Client: The target is a winged helix-turn-helix domain-containing protein from Eubacteriales.

Target sequence: MLFGSLQIDPQRRLVLQAGQAVDLTPMEFDILLLLAYRPGQVFTARQIYEAVAADSFDASWTGISSMVYKLRRKLGADIIETVRGHGYRFTPK

Starting minibinder: PAFLQFLPPNVQESYRLADEAVEMIERLAEERGLTVAESYEEVKVFLDPDDRRIFELAIPVRAEEKRRRAGQ

This is the structural model for those sequences.
């Protein structure tokens, strides 16, 4: 998957930003992948949690906000838009 | 906040991103019937120490701004 300087390889679970590998936790990668499959679609924190943490009863959907924060810190503020009062969407340049 | 302009640009950006994350924490806390502090404890485990400092700064700043606006 290619979005400007961002490259996502789902099979190898690799993320490259401008040709540099970026370390993501497994859940951060799954969140990024979920959003990137449907660019521009708004996902609530709960929808993201249900899609990526379905097998974990210890993970809180409140924690999605911190993982999106980490993704934006690692990959650039512009890759994910916070839709105030609703959720998140993938907005690559 | 006015104090941000005196910080390095990377810290200013981190604060802006944290401000948006804290806004979501506030909404989820309200939805769940929790205080912001209680909801933040669940989020805190996913943050490194530097990010925690930024979030812990943004939380009271946002709360104070909300109190001022609600007093209008």
């Amino acid at each position: 998957m290619l979005f400007g300087s961002l490259q996502i390889d789902p099979q190898r679970r690799l993320v490259l930003q401008a040709g540099q590998a970026v370390d993501l936790t497994p859940m951060e990668f799954d969140i990024l992948l979920l959003l990137a499959y449907r660019p521009g679609q708004v996902f609530t924190a709960r929808q993201i949690y249900e899609a990526v943490a379905a097998d974990s009863f210890d993970a809180s959907w409140t924690g999605i906000s911190s993982m999106v924060y980490k993704l934006r810190r690692k990959l650039g503020a512009d890759i994910i838009e916070t839709v105030r009062g609703h959720g998140y969407r993938f907005t690559p340049k | 906040p006015a104090f941000l302009q005196f910080l390095p640009p990377n810290v200013q950006e981190s604060y802006r991103l944290a401000d948006e994350a804290v806004e979501m924490i506030e909404r989820l806390a309200e939805e769940r019937g929790l205080t912001v502090a209680e909801s933040y404890e669940e989020v805190k485990v996913f943050l490194d120490p530097d990010d925690r400092r930024i979030f812990e700064l943004a939380i009271p700043v946002r709360a104070e701004e909300k109190r001022r606006r609600a007093g209008q």

Consultant: All structures and effects here come from comparing computer-predicted interfaces, and none is measured.

Client: What does N10D/L28Q do to the binder?

Consultant: It is predicted to bind more tightly and becomes the working design. Both edits lie in helix 2. Q28 rests against the target's W61 and T62 as leucine did, but adds a polar tip, while position 10 has no steady contact before or after. Neither edit can be credited alone.

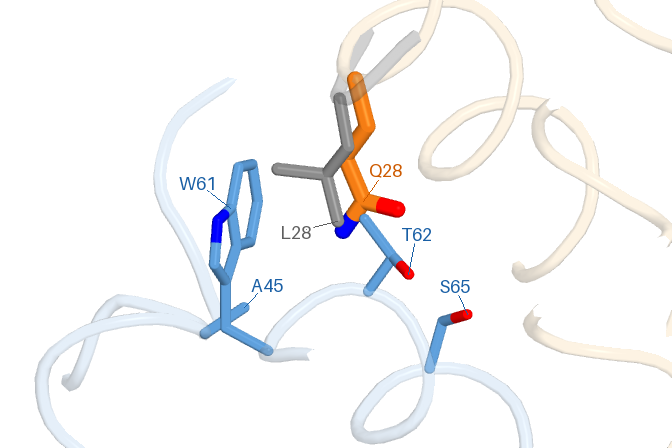
L28Q near the target's W61, T62 and S65, with the old side chain gray, the new one orange and target residues blue. Throughout, dashed lines are the polar contacts of just the one model drawn; the text counts only contacts that most of the models share.

Client: How about D51P/F55L, in helix 4?

Consultant: Predicted affinity is far lower, with no reliable placement of the binder. D51 and F55 both lay against the target's Y69, and D51 also hydrogen-bonded to it and formed a salt bridge with the target's R73. Proline cannot supply those polar contacts and may distort the helix, though losing the aromatic ring could matter too.

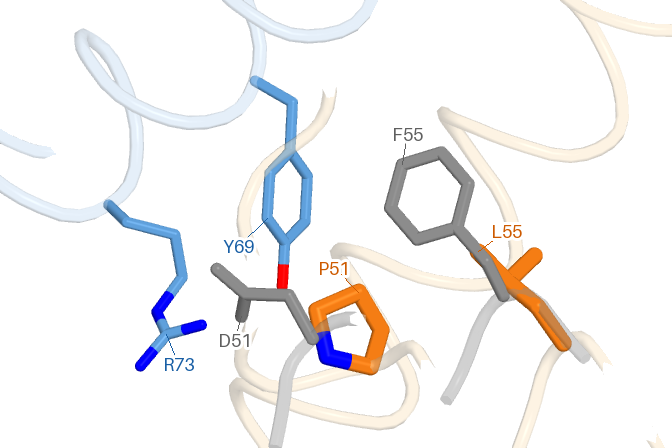
D51P/F55L overlaid on the earlier pose, with the target's Y69 and R73.

Client: And S14A/D51Q?

Consultant: This variant is predicted to bind much more weakly, and its position is uncertain. The binder's S14, in helix 2, hydrogen-bonded to the target's R73, so the edits remove both a hydroxyl and a negative charge that engaged this arginine. Either loss might be responsible.

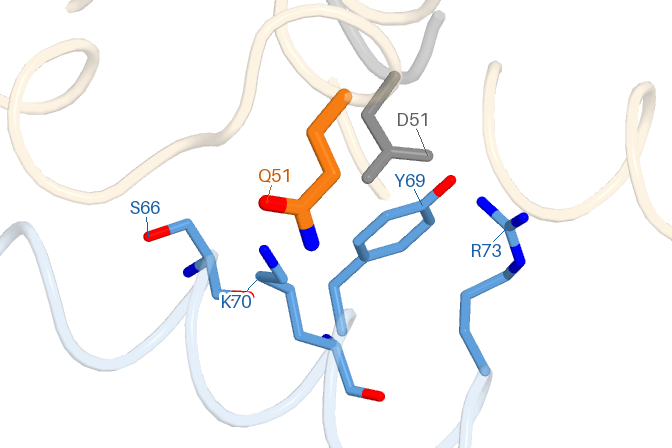
D51Q overlaid on the earlier pose, with the target's S66, Y69, K70 and R73.

Client: What happens with R27K, in helix 2?

Consultant: Predicted affinity is about the same, so R27 stays. Lysine keeps the positive charge and lies against the target's G85 just as arginine does.

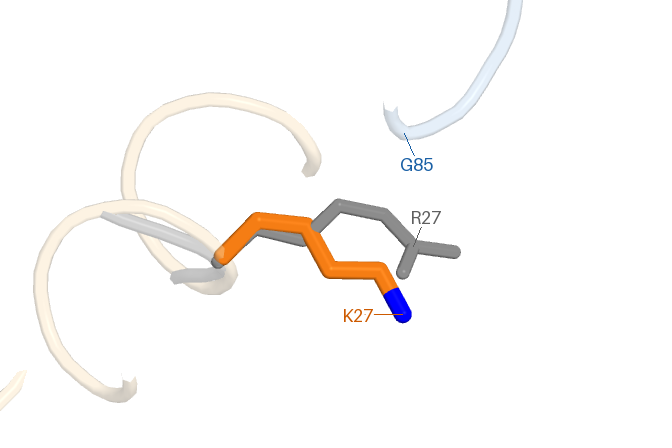
R27K beside the target's G85.

Client: What about E42N/D51H?

Consultant: Binding is predicted to be far weaker, with no dependable pose. The binder's E42, in helix 3, hydrogen-bonded to the target's S60 and T62. Asparagine may be too short to do likewise, and histidine lacks the negative charge D51 offered the target's R73. The two effects cannot be separated.

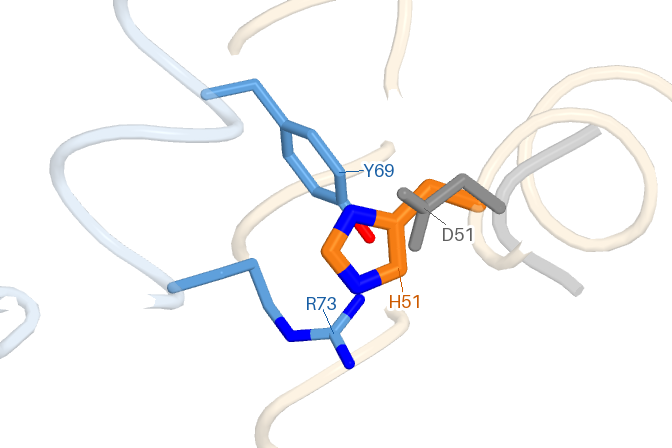
D51H superimposed on the earlier pose, near the target's Y69 and R73.

Client: How does D51A/I54F fare?

Consultant: Predicted affinity is again much lower, and the binder has no convincing placement. Alanine removes D51's polar contacts, while phenylalanine adds bulk in helix 4 where I54 only grazed the target's Y69. Every variant lacking the acid at 51 has fallen sharply, which suggests it matters, although each carried a second edit.

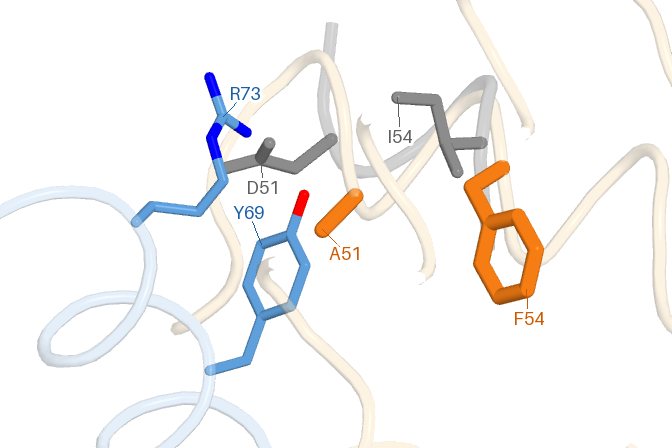
D51A/I54F superimposed on the earlier pose, near the target's Y69 and R73.

Client: What does L17A do alone?

Consultant: It is predicted to bind far more weakly, leaving no trustworthy pose. From helix 2, L17 nestled among the target's Y69, R72, R73 and A77. The tyrosine ring and arginine stems offer a nonpolar surface that alanine is probably too small to cover.

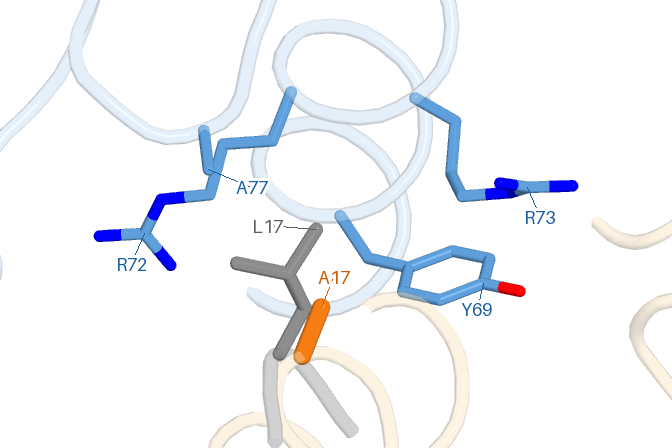
L17A among the target's Y69, R72, R73 and A77.

Client: And S14A by itself?

Consultant: Predicted affinity is higher, and the edit joins the working design. A14 still touches the target's R73 without the hydrogen bond. Elsewhere, the binder's V43 gains a backbone hydrogen bond to the target's S66, and D51 loses its salt bridge to R73. Alanine's preference for helices may explain the gain. The result also points to D51Q as the likely problem in S14A/D51Q.

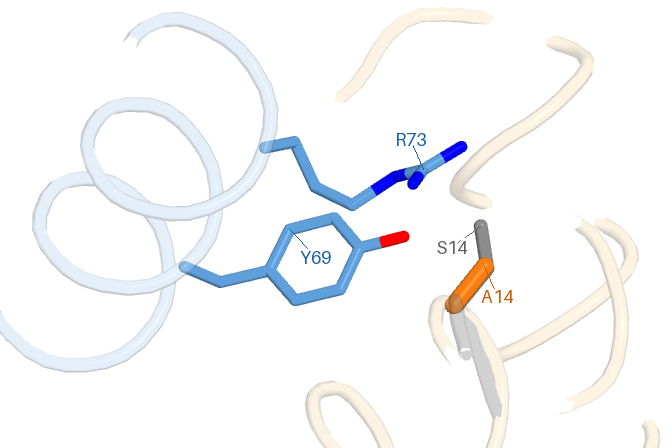
S14A beside the target's Y69 and R73.

Client: What comes of R27F/P60R?

Consultant: The variant is predicted to bind more tightly, and both edits are kept. The binder's R27 put a positive charge near the target's R84, whereas F27 lies against both R84 and G85. The binder's M24 also gains contact with the target's R84 and G87. Trading repulsion for packing would fit lysine having changed little. Position 60, in helix 4, makes no lasting contact, but its contribution cannot be excluded.

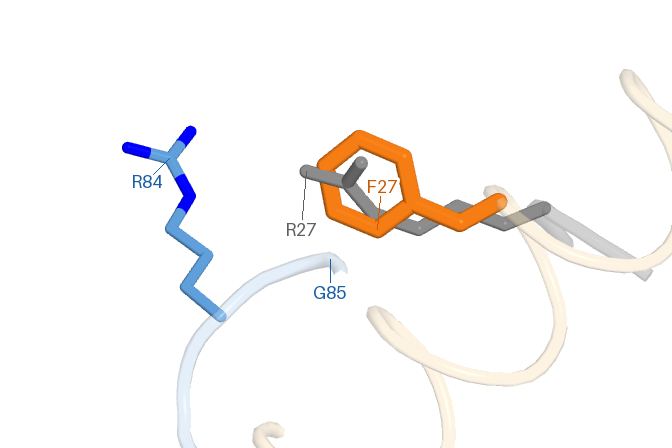
R27F with the target's R84 and G85.

Client: What about V43A, in helix 3?

Consultant: Predicted affinity is higher, making this the working design. A43 still touches the target's T62 and has a backbone hydrogen bond to S66, where valine packed. The binder's I25 now meets T62 and its Q28 hydrogen-bonds to the target's S65, though some other contacts with T62 disappear. A smaller side chain may let the helices settle together better.

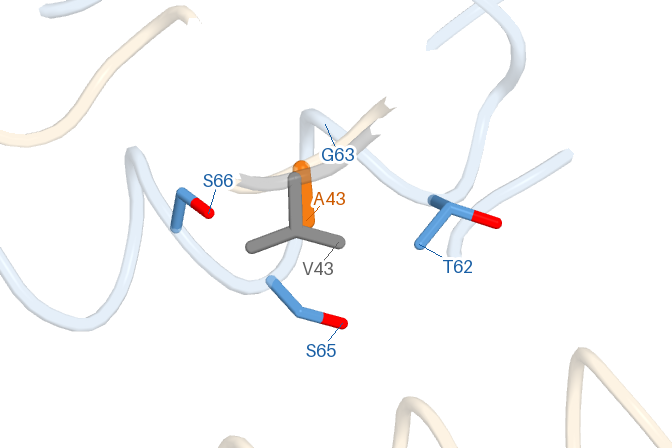
V43A facing the target's T62, G63, S65 and S66.

Client: How does E23Y/D51E compare?

Consultant: Predicted affinity is essentially unchanged, and neither edit is adopted. In helix 2, Y23 touches the target's R84 but gives up glutamate's salt bridge. E51 loses the hydrogen bond to the target's Y69, yet keeps the packing there and the salt bridge D51 now makes with the target's K70. This supports the idea that position 51 chiefly needs a negative charge.

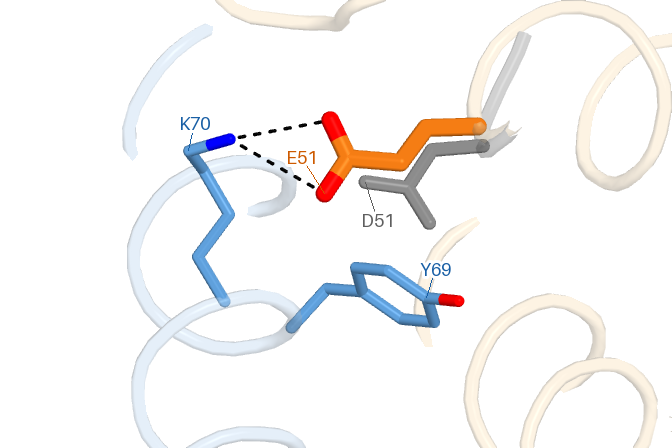
D51E with the target's Y69 and K70.

Client: And E23W/A43L?

Consultant: That pair is predicted to bind much more weakly. W23 loses the salt bridge to the target's R84. L43 keeps alanine's contacts, but the binder's I25 comes away from the target's T62. Since tyrosine at 23 seemed tolerable and alanine beat valine at 43, crowding by leucine is a plausible cause, though tryptophan may contribute.

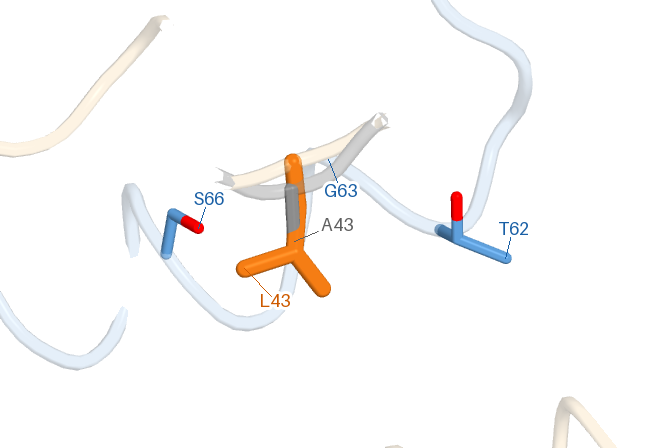
A43L facing the target's T62, G63 and S66.

Client: What does E31I/E42D do?

Consultant: Predicted affinity is lower. In helix 2, E31 formed a salt bridge with the target's R46, and isoleucine makes no steady contact in its place. The shorter D42 retains the hydrogen bond to the target's S60. The lost charge pair is the more obvious explanation, but it is not isolated.

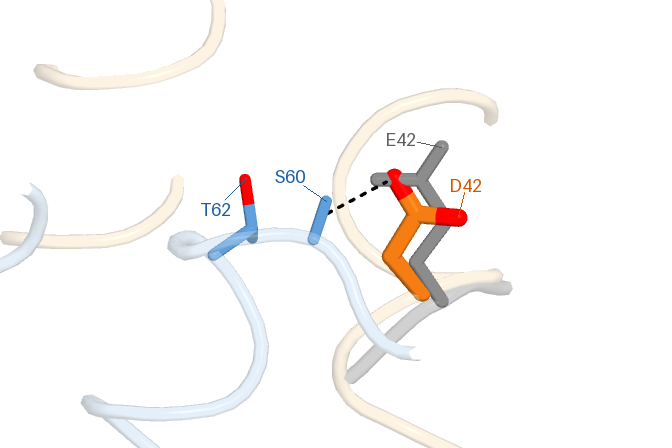
E42D near the target's S60 and T62.

Client: How about D10E/E42Q?

Consultant: Binding is predicted to be about as tight, so the working design stands. The binder's D10 by now has a salt bridge with the target's R73, which E10 only brushes. Q42 preserves the hydrogen bond to the target's S60, suggesting that this contact needs no charge.

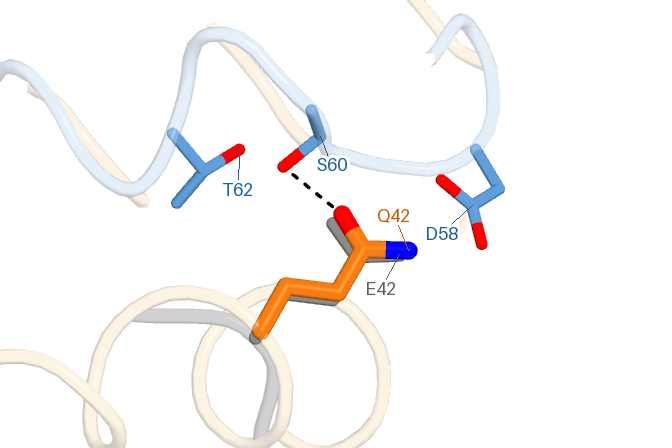
E42Q near the target's D58, S60 and T62.

Client: What about S39T, in helix 3?

Consultant: It makes little difference to predicted affinity, and S39 stays. Serine hydrogen-bonds to the target's T62, while threonine, with its extra methyl, leans against it instead. The exchange appears roughly even.

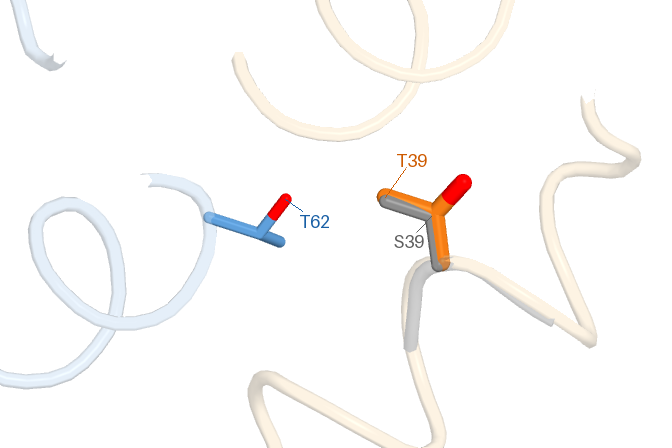
S39T beside the target's T62.

Client: And E20A/L47G?

Consultant: Predicted affinity is far lower, and the binder shifts on the target. In helix 2, A20 loses glutamate's salt bridge to the target's R72 and hydrogen bond to T82. In the loop after helix 3, G47 loses leucine's contact with the target's S66 and may add flexibility. The binder's L17 also leaves the target's Y69. Either edit could drive the shift.

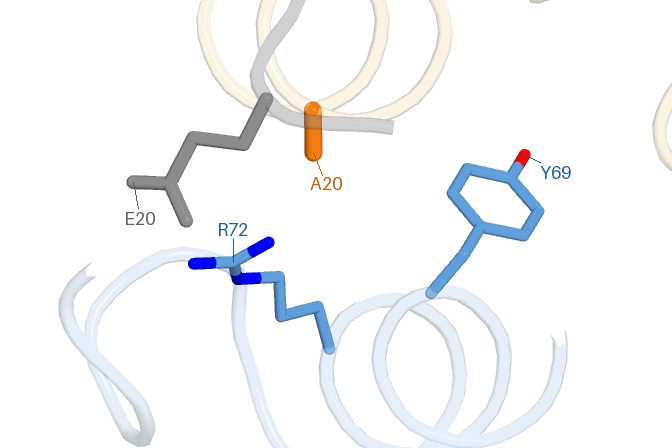
E20A with the target's Y69 and R72, the old binder overlaid on the new pose.

Client: Which design is best overall?

Consultant: The one carrying N10D/S14A/R27F/L28Q/V43A/P60R. It is predicted to bind far more tightly than the start, with a confidently modelled interface.

Final sequence: PAFLQFLPPDVQEAYRLADEAVEMIEFQAEERGLTVAESYEEAKVFLDPDDRRIFELAIRVRAEEKRRRAGQ

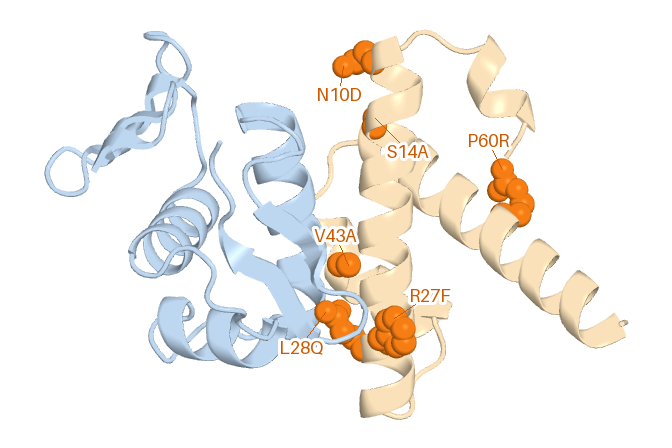
The final complex, with the target pale blue, the binder pale orange and side chains changed from the start as orange spheres.

Client: So what does this target want from a binder?

Consultant: The predictions favor nonpolar packing around the target's Y69, bordered by acids that meet its basic residues. On the binder, a substantial hydrophobic side chain at 17 has the clearest support, followed by an acid at 51, either aspartate or glutamate. The binder's E20 and E31, paired with the target's R72 and R46, look worth keeping, as do its hydrophobic L47 and F55, although that evidence comes from paired edits.

The predictions also favor alanine at binder positions 14 and 43 and, less certainly, phenylalanine at 27 and glutamine at 28. Position 39 accepts serine or threonine, and 42 appears to accept glutamine. They argue against shrinking L17, removing the charge at 51, stripping the side chains from 20 and 47 together, and probably adding bulk at 43.